# Design review: a minibinder against a Comamonadaceae helix-turn-helix transcriptional regulator

Target, a helix-turn-helix transcriptional regulator from Comamonadaceae (possibly a single domain): MERTFSTSEEPTPEERAASSFRMLEAACREAGHFITGDGRVTDEAVAGLLGIAKDTLANWRAEGKGPRHYRIGIKGGRVTYRLDDLARWIESTRDDGPC

Starting minibinder: SPEEEADKEAVRKFIISALLAILEFYSNGNRELYRRALEIQRKAMEEIKRSKKPREVVRKYSRKIREVEAEQ

Predicted structure:
């Protein structure tokens, strides 16, 4: 039972976000979700990763509570998400821990 | 209503917390804990869908996630 201390062992928030990004990317590939060249995925993919319904994710968008999103098209077209934005959004609540 | 907003907030925070734990277990190679956390998340989301008191369900499953994390 040896006590040691090190202040450089803990990952920074940016390092955690980068790790989360790679894990989200891997999860998308395993699930067969298409990822664009700039790291974007559909709202279906994001809902699946989070384990929620698409309508729940849409409500989060409307309330300004969800990850940053981008719209394609004129008539409020399809929604896309960047995986790096998703990773940062997930990490932004890290300090709260499990409820 | 304020009650519904509190329920939604609690569920959202749980989803994010559970996902972070799952990703951490996966990245650390803790396959057993990863699988257990996935099962806890799956059960939690199913129960939340049918519950009239989602915050109680969230508290229940948040404890389960913390217990798994404590084994790490």
């Amino acid at each position: 039972m040896e006590r040691t201390f090190s202040t450089s062992e803990e990952p920074t928030p940016e390092e955690r976000a980068a790790s989360s990004f790679r894990m989200l990317e891997a999860a998308c590939r395993e699930a067969g979700h298409f990822i664009t060249g700039d790291g974007r995925v559909t709202d279906e993919a994001v809902a699946g990763l989070l384990g929620i319904a698409k309508d729940t994710l849409a409500n989060w968008r409307a309330e300004g509570k969800g990850p940053r999103h981008y719209r394609i098209g004129i008539k409020g077209g399809r929604v896309t998400y960047r995986l790096d934005d998703l990773a940062r959004w997930i990490e932004s609540t890290r300090d709260d821990g499990p409820c | 209503s304020p009650e519904e907003e509190a329920d939604k907030e609690a569920v959202r925070k749980f989803i994010i917390s559970a996902l972070l734990a799952i990703l951490e277990f996966y990245s650390n190679g803790n396959r057993e804990l990863y699988r257990r956390a996935l099962e806890i998340q799956r059960k939690a989301m199913e129960e939340i869908k049918r519950s009239k008191k989602p915050r109680e369900v969230v508290r229940k499953y948040s404890r389960k996630i913390r217990e798994v994390e404590a084994e790490q």

All structures and binding outcomes here came from computed models of the complex, not from measurement.

## Phe14Leu

The first swap put leucine at Phe14, a residue of the binder's first helix with no consistent target contact. Carrying Phe14Leu, the binder was predicted to bind worse than its parent, the starting design, which was retained. The mutant could not be placed reliably on the target. Contacts did not explain this, though the ring may have supported the binder's own fold.

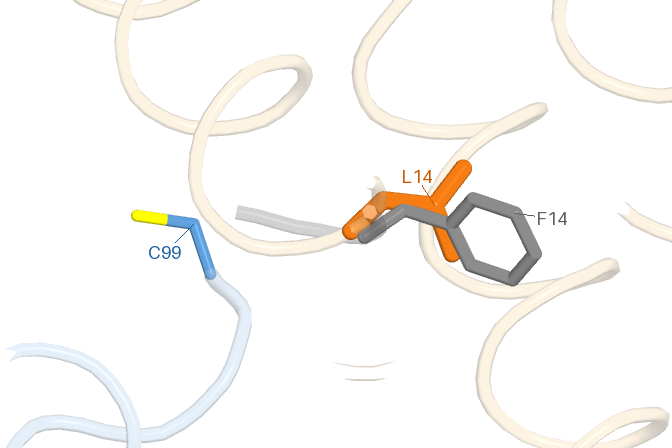
Phe14Leu with target Cys99, showing the old side chain in gray, the new one in orange and the target in blue. Throughout, dashed lines are the polar contacts of just the one model drawn; the text counts only contacts that most of the models share.

## Glu5Leu

Binder Glu5, early in the first helix, lay near the similarly charged target Glu63. With Glu5Leu in place, the target was engaged worse in the prediction, and the swap was dropped. The binding arrangement became uncertain. Removing a possible repulsion had not helped, for reasons the contacts did not reveal.

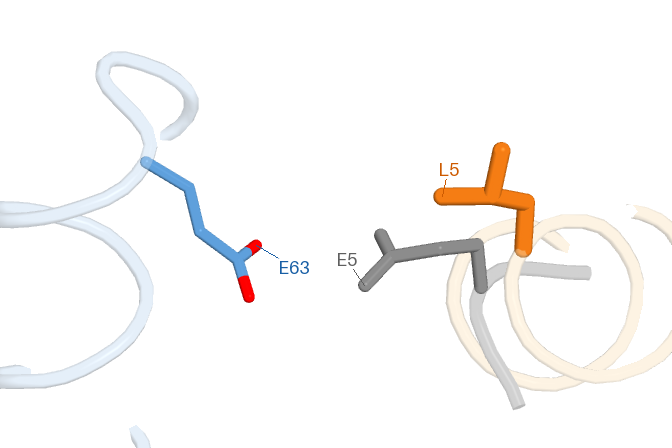
Glu5Leu with target Glu63.

## Tyr26Leu

Binder Tyr26, late in the first helix, only grazed target Met23 and Glu30. Once Tyr26Leu was made, predicted binding improved greatly, and this mutant became the parent. Leu26 nestled against target Ala26, Ala27 and Glu30, while binder Tyr34 also reached Glu30. The compact leucine probably fitted this alanine-lined stretch of helix more closely than a long, hydroxyl-tipped ring could.

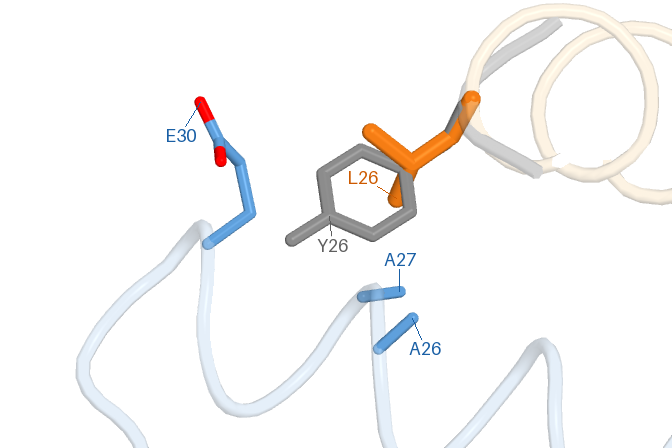
Tyr26Leu with target Ala26, Ala27 and Glu30, the old binder overlaid on the new pose.

## Ser17Phe

Ser17, midway along the binder's first helix, had no regular partner on the target. Carrying Ser17Phe, the binder was predicted to bind better and became the new parent. Phe17 lay against Pro98 in the target's C-terminal tail, as did binder Ser62. Aromatic rings stack well on proline, which plausibly explained the gain.

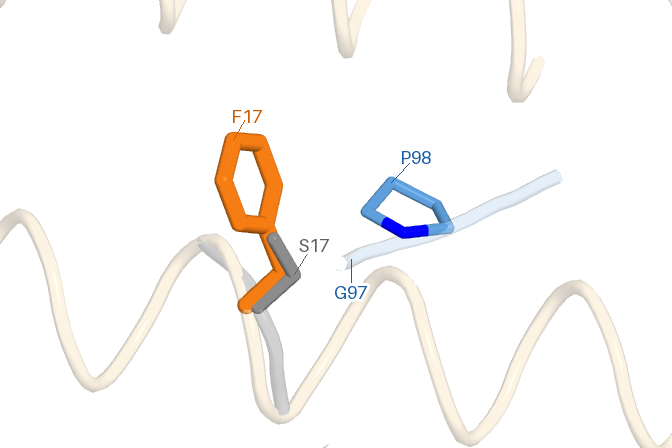
Ser17Phe with target Gly97 and Pro98.

## Met45Leu

Met45, on the binder's second helix, brushed the target loop at Gly51 and Ile52. With Met45Leu in place, the modelled binder engaged the target about as well as the parent, which was kept. Leu45 rested on Gly51, suggesting that either hydrophobic side chain could cover this edge.

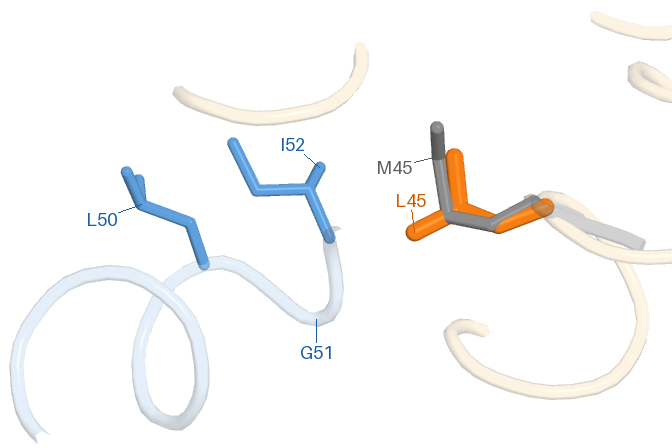
Met45Leu with target Leu50, Gly51 and Ile52.

## Glu24Val

Glu24, on the binder's first helix, made only glancing contact with target Met23. Making Glu24Val left predicted binding essentially untouched, so the parent stayed. Val24 packed against Met23 and binder Lys13 met target Gly97, while binder Ser62 left target Pro98. The gains and the loss may have cancelled, or all been minor.

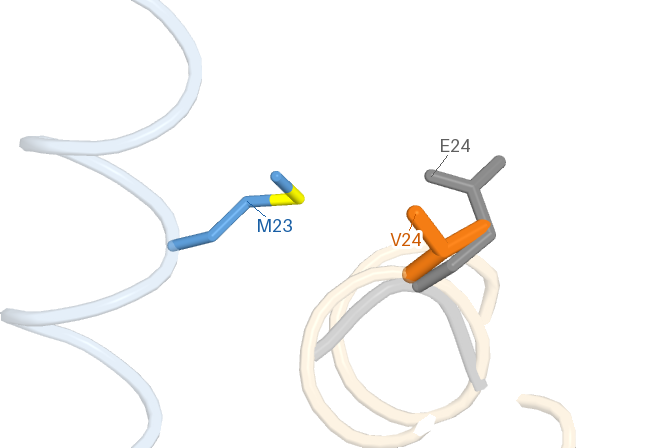
Glu24Val with target Met23.

## Leu23Asp

Binder Leu23, in the first helix, sat against target Met23 and Leu24. Carrying Leu23Asp, the binder was predicted to bind far worse, and the swap was discarded. No dependable model of the complex emerged. Aspartate would probably have lost the hydrophobic packing and pressed a charge against a surface unable to replace the water around it.

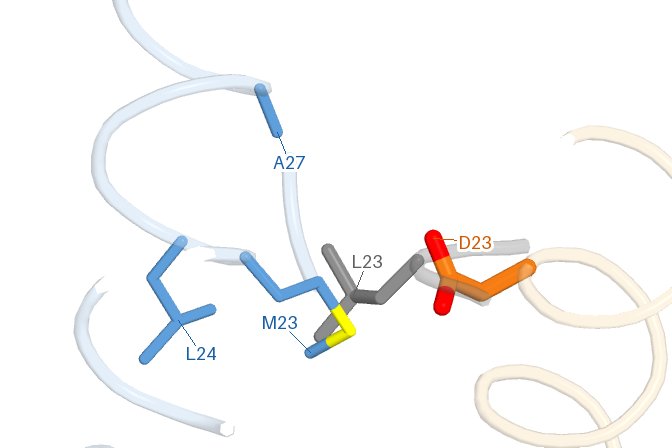
Leu23Asp with target Met23, Leu24 and Ala27.

## Gln41Leu

Gln41, on the binder's second helix, hydrogen-bonded to the backbone of target Leu50. With Gln41Leu in place, computed engagement was far poorer, and the parent stood. The mutant's position on the target was left unresolved. Leucine's side chain cannot hydrogen-bond, so the swap likely removed a polar anchor that helped locate this helix.

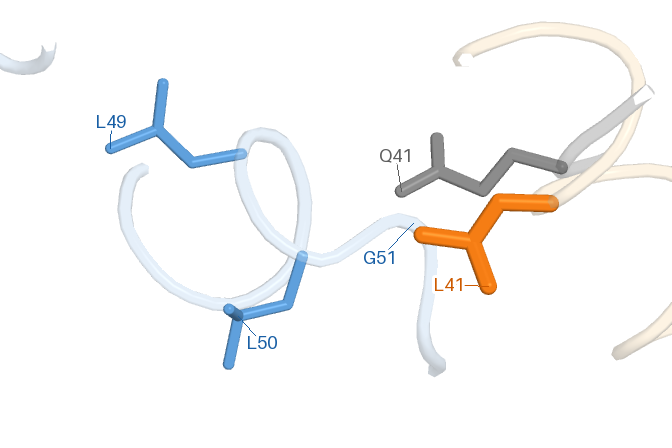
Gln41Leu with target Leu49, Leu50 and Gly51.

## Phe17Val

The parent's Phe17 lay against target Pro98. When Phe17Val was made, predicted binding was compromised, so phenylalanine stayed. Val17 contacted target Cys99 instead, and binder Ser62 lost Pro98 too. Like the original serine, valine was probably too short to cover the proline, and its branched shape also suits helices less well.

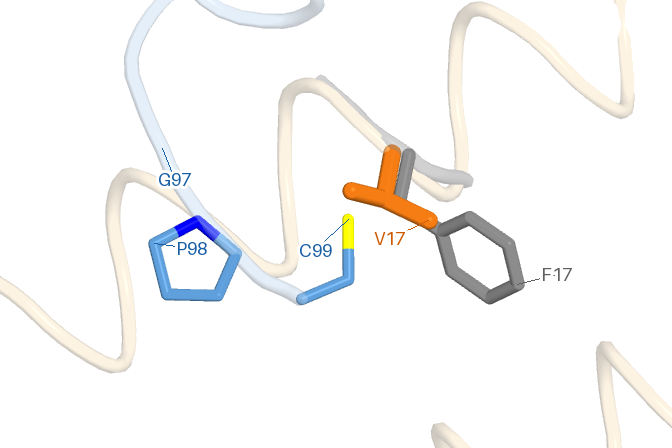
Phe17Val with target Gly97, Pro98 and Cys99.

## Ser27Ala

Ser27, at the end of the binder's first helix, rested on target Met23. Carrying Ser27Ala, the binder was expected to bind like the parent, and the swap was not adopted. Ala27 kept the same contact, so the hydroxyl seemed dispensable.

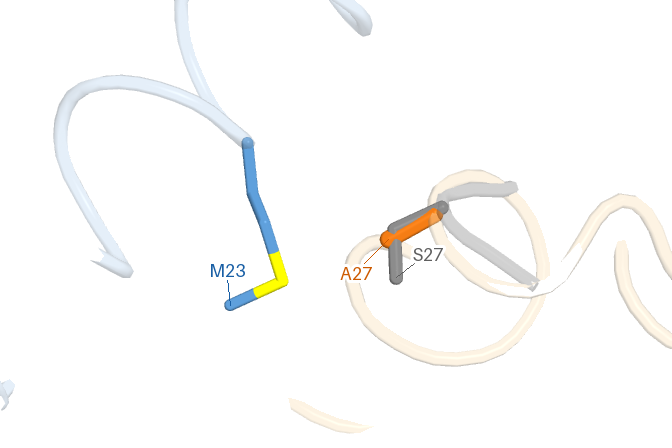
Ser27Ala with target Met23.

## Ala10Val

Ala10, in the binder's first helix, had no lasting contact with the target. With Ala10Val in place, modelled engagement roughly matched the parent's, and alanine was retained. Val10 just reached target Cys99. Binder Gln41 gained a hydrogen bond to the backbone of target Leu49, and binder Ser62 lost target Pro98. The extra bulk apparently found little to grip.

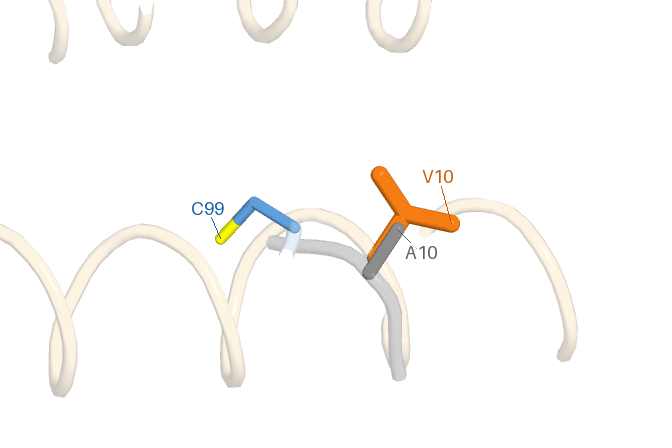
Ala10Val with target Cys99.

## Leu23His

This swap put histidine at binder Leu23, the partner of target Met23 and Leu24. Once Leu23His was made, predicted binding suffered severely, and leucine stayed. His23 kept Met23, which binder Leu19 now also touched, but lost Leu24. Binder Leu26, Ser27 and Ser62 came away from target Ala27, Met23 and Pro98, respectively. The polar ring seemed to unsettle its neighbours, and together with the aspartate result suggested a site that needed a nonpolar side chain.

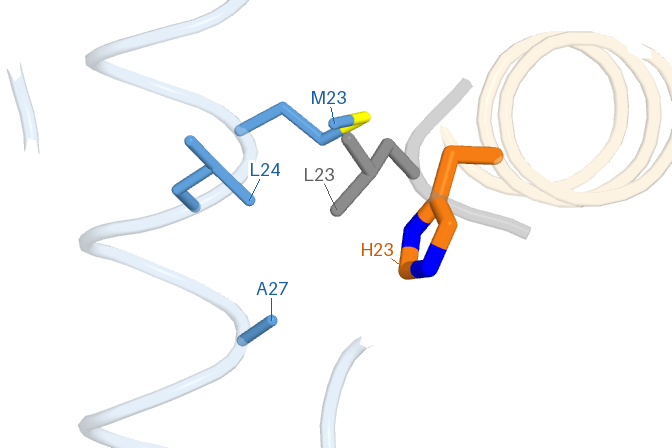
Leu23His with target Met23, Leu24 and Ala27.

## Arg12Leu

Arg12, on the binder's first helix, lay along target Trp60 and Lys65, bringing its positive charge close to the lysine's. Carrying Arg12Leu, the binder was predicted to bind better and took over as parent.

Leu12 packed against target Trp60, Trp89 and Thr93. Binder Ile16 gained target Arg94, binder Met45 settled on target Gly51, and binder Gln41 hydrogen-bonded to the backbone of target Leu49. Hydrophobic packing on the tryptophans and relief of the repulsion probably both helped. The gain came although binder Lys8 lost its salt bridge to target Glu63, and binder Phe17 and Ser62 both left target Pro98.

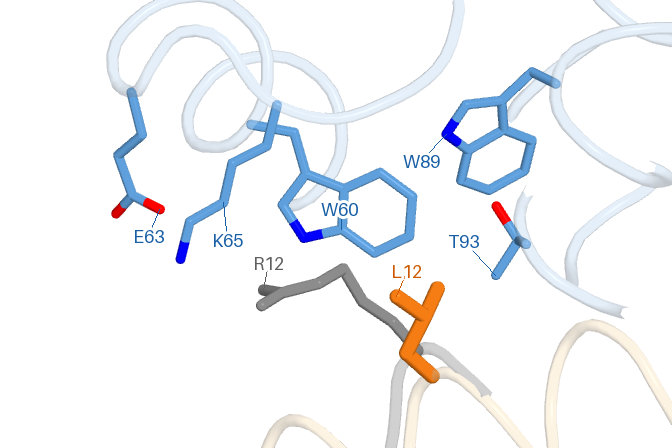
Arg12Leu with target Trp60, Glu63, Lys65, Trp89 and Thr93.

## Leu26Met

The parent's Leu26 covered target Ala26, Ala27 and Glu30. With Leu26Met in place, the target was engaged worse in the model, and the swap was set aside. Met26 held the alanines but lost Glu30. Since tyrosine had also fared worse here, leucine's branched shape probably mattered beyond hydrophobicity alone.

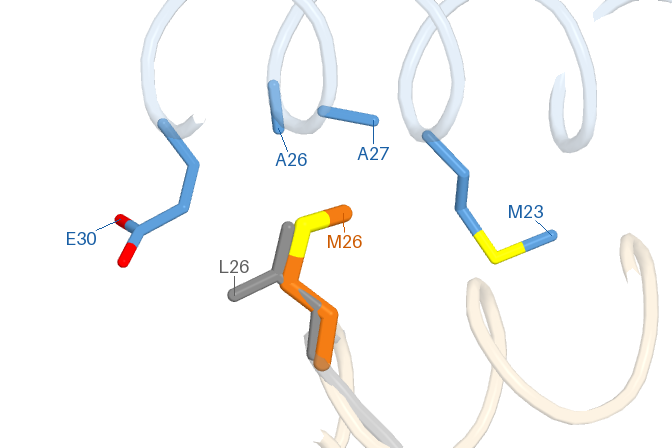
Leu26Met with target Met23, Ala26, Ala27 and Glu30.

## Leu20Gln

Leu20, in the binder's first helix, leaned on target Ile90 and Arg94. Making Leu20Gln left predicted binding about the same, and the parent was kept. Gln20 preserved that packing and added a hydrogen bond to Arg94. A polar residue was likely tolerated because its stem could still pack while its amide found a partner.

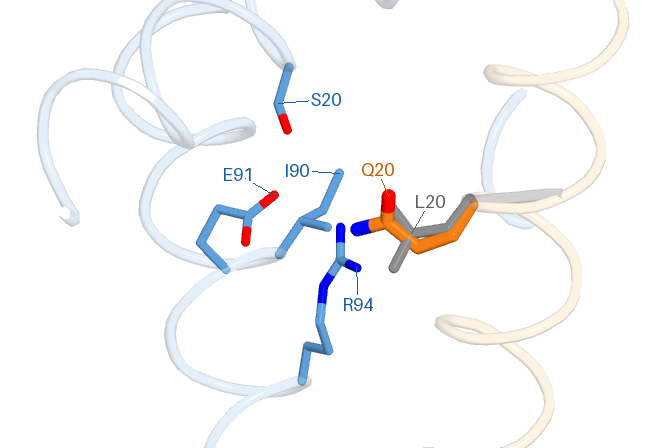
Leu20Gln with target Ser20, Ile90, Glu91 and Arg94.

## Lys13Val

Lys13, on the binder's first helix, hydrogen-bonded to the backbone of target Asp96 and Gly97 and lay against target Cys99. Carrying Lys13Val, the binder was predicted to bind much like the parent, which remained in place. Val13 had no persistent target contact, though binder Leu12 picked up target Pro98. The tail may have been flexible enough that these hydrogen bonds contributed little.

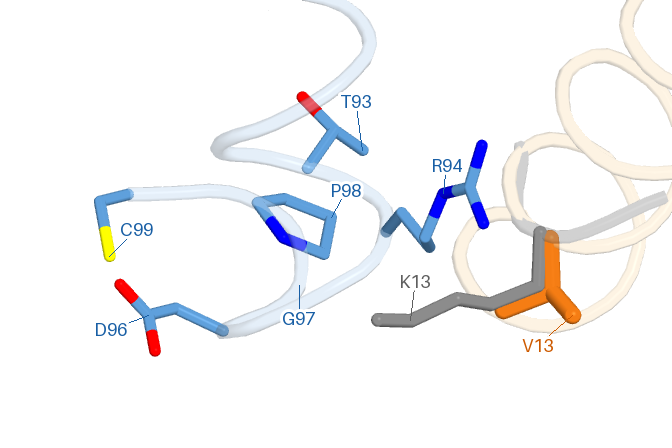
Lys13Val with target Thr93, Arg94 and the tail from Asp96 to Cys99.

## Glu24Ala

Binder Glu24 still only skimmed target Met23. With Glu24Ala in place, computed engagement was about as good as the parent's, and the swap was not carried forward. Ala24 touched Met23 just as lightly. Glutamate, valine and alanine had all served similarly, pointing to a peripheral position.

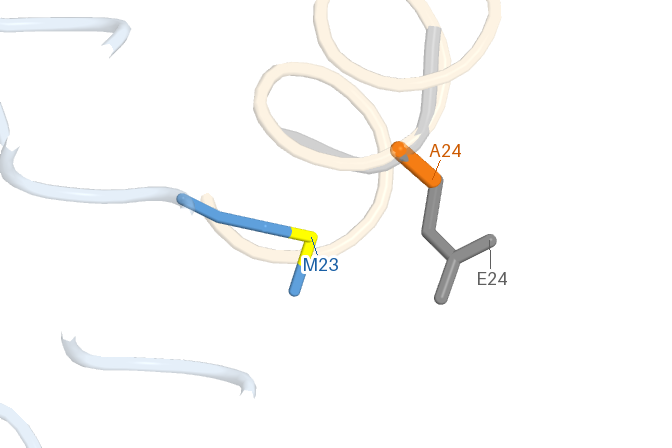
Glu24Ala with target Met23.

## Ile15Gln

Ile15, in the binder's first helix, packed into the cluster of target Leu50, Ile52 and Trp60. When Ile15Gln was made, predicted binding fell sharply, so isoleucine stayed. Gln15 made only faint contact with the cluster, and binder Met45 lost target Gly51. Unlike glutamine at binder position 20, this amide found no hydrogen bond to the target, and it probably could not replace isoleucine's nonpolar bulk.

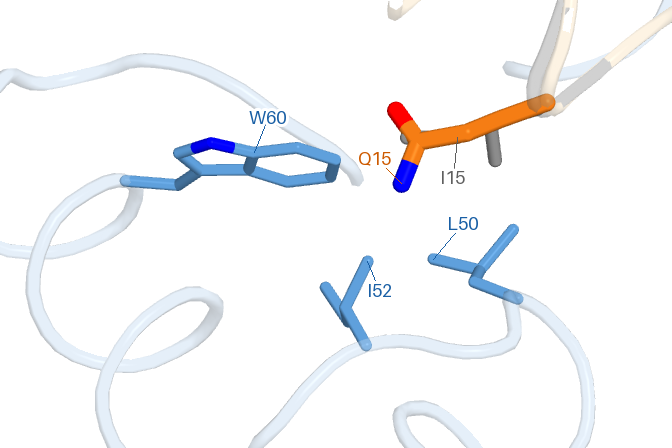
Ile15Gln with target Leu50, Ile52 and Trp60.

## Leu12Ala

The parent's Leu12 sat against target Trp60, Trp89 and Thr93. Carrying Leu12Ala, the binder was predicted to bind far worse, and the swap was rejected. Ala12 held no stable contact and the binder shifted, with its Ile16, Leu23 and Leu26 losing target Arg94, Leu24 and Glu30, respectively. Arginine and leucine had both reached Trp60, so this position seemed to need enough side chain to fill the space, with removal of the charge alone being insufficient.

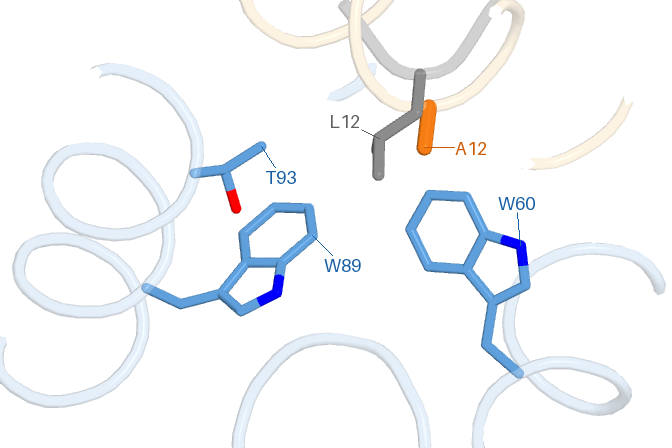
Leu12Ala with target Trp60, Trp89 and Thr93.

## The resulting design

The best design carried Arg12Leu/Ser17Phe/Tyr26Leu. It was predicted to bind far better than the starting minibinder, with a confidently modelled interface.

Final sequence: SPEEEADKEAVLKFIIFALLAILEFLSNGNRELYRRALEIQRKAMEEIKRSKKPREVVRKYSRKIREVEAEQ

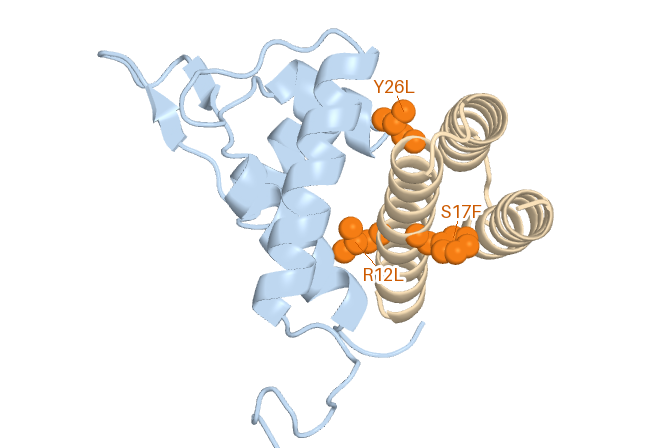
The whole final complex, with the target in pale blue, the binder in pale orange and the side chains that differ from the start as orange spheres.

## What the target wanted from a binder

The predictions favored a hydrophobic stripe along the binder's first helix. Its key residues were Leu12 against target Trp60, Trp89 and Thr93; Ile15 against target Leu50, Ile52 and Trp60; Leu23 against target Met23 and Leu24; and Leu26 against target Ala26, Ala27 and Glu30. Each was best served by a medium-sized, branched, nonpolar side chain. Binder Ile16 and Leu19 continued the stripe over target Ile90 but were never varied.

On the second helix, the models favored binder Gln41, a hydrogen-bond donor for the target backbone at Leu49 or Leu50. Binder Arg31 formed a salt bridge with target Glu30, and binder Tyr34 packed against that glutamate, though neither was tested. Phenylalanine was preferred at binder position 17, but its contact with target Pro98 vanished after Arg12Leu, leaving its final contribution uncertain. Binder positions 10, 13, 20, 24, 27 and 45 tolerated the swaps tried without a clear gain.

The predictions argued against polar or charged residues at binder positions 15 and 23, a very small or positively charged residue at 12, tyrosine or methionine at 26, and loss of the amide at 41. They also disfavored leucine in place of binder Glu5 or Phe14, a caution against assuming that a residue without a favorable target contact is free to change.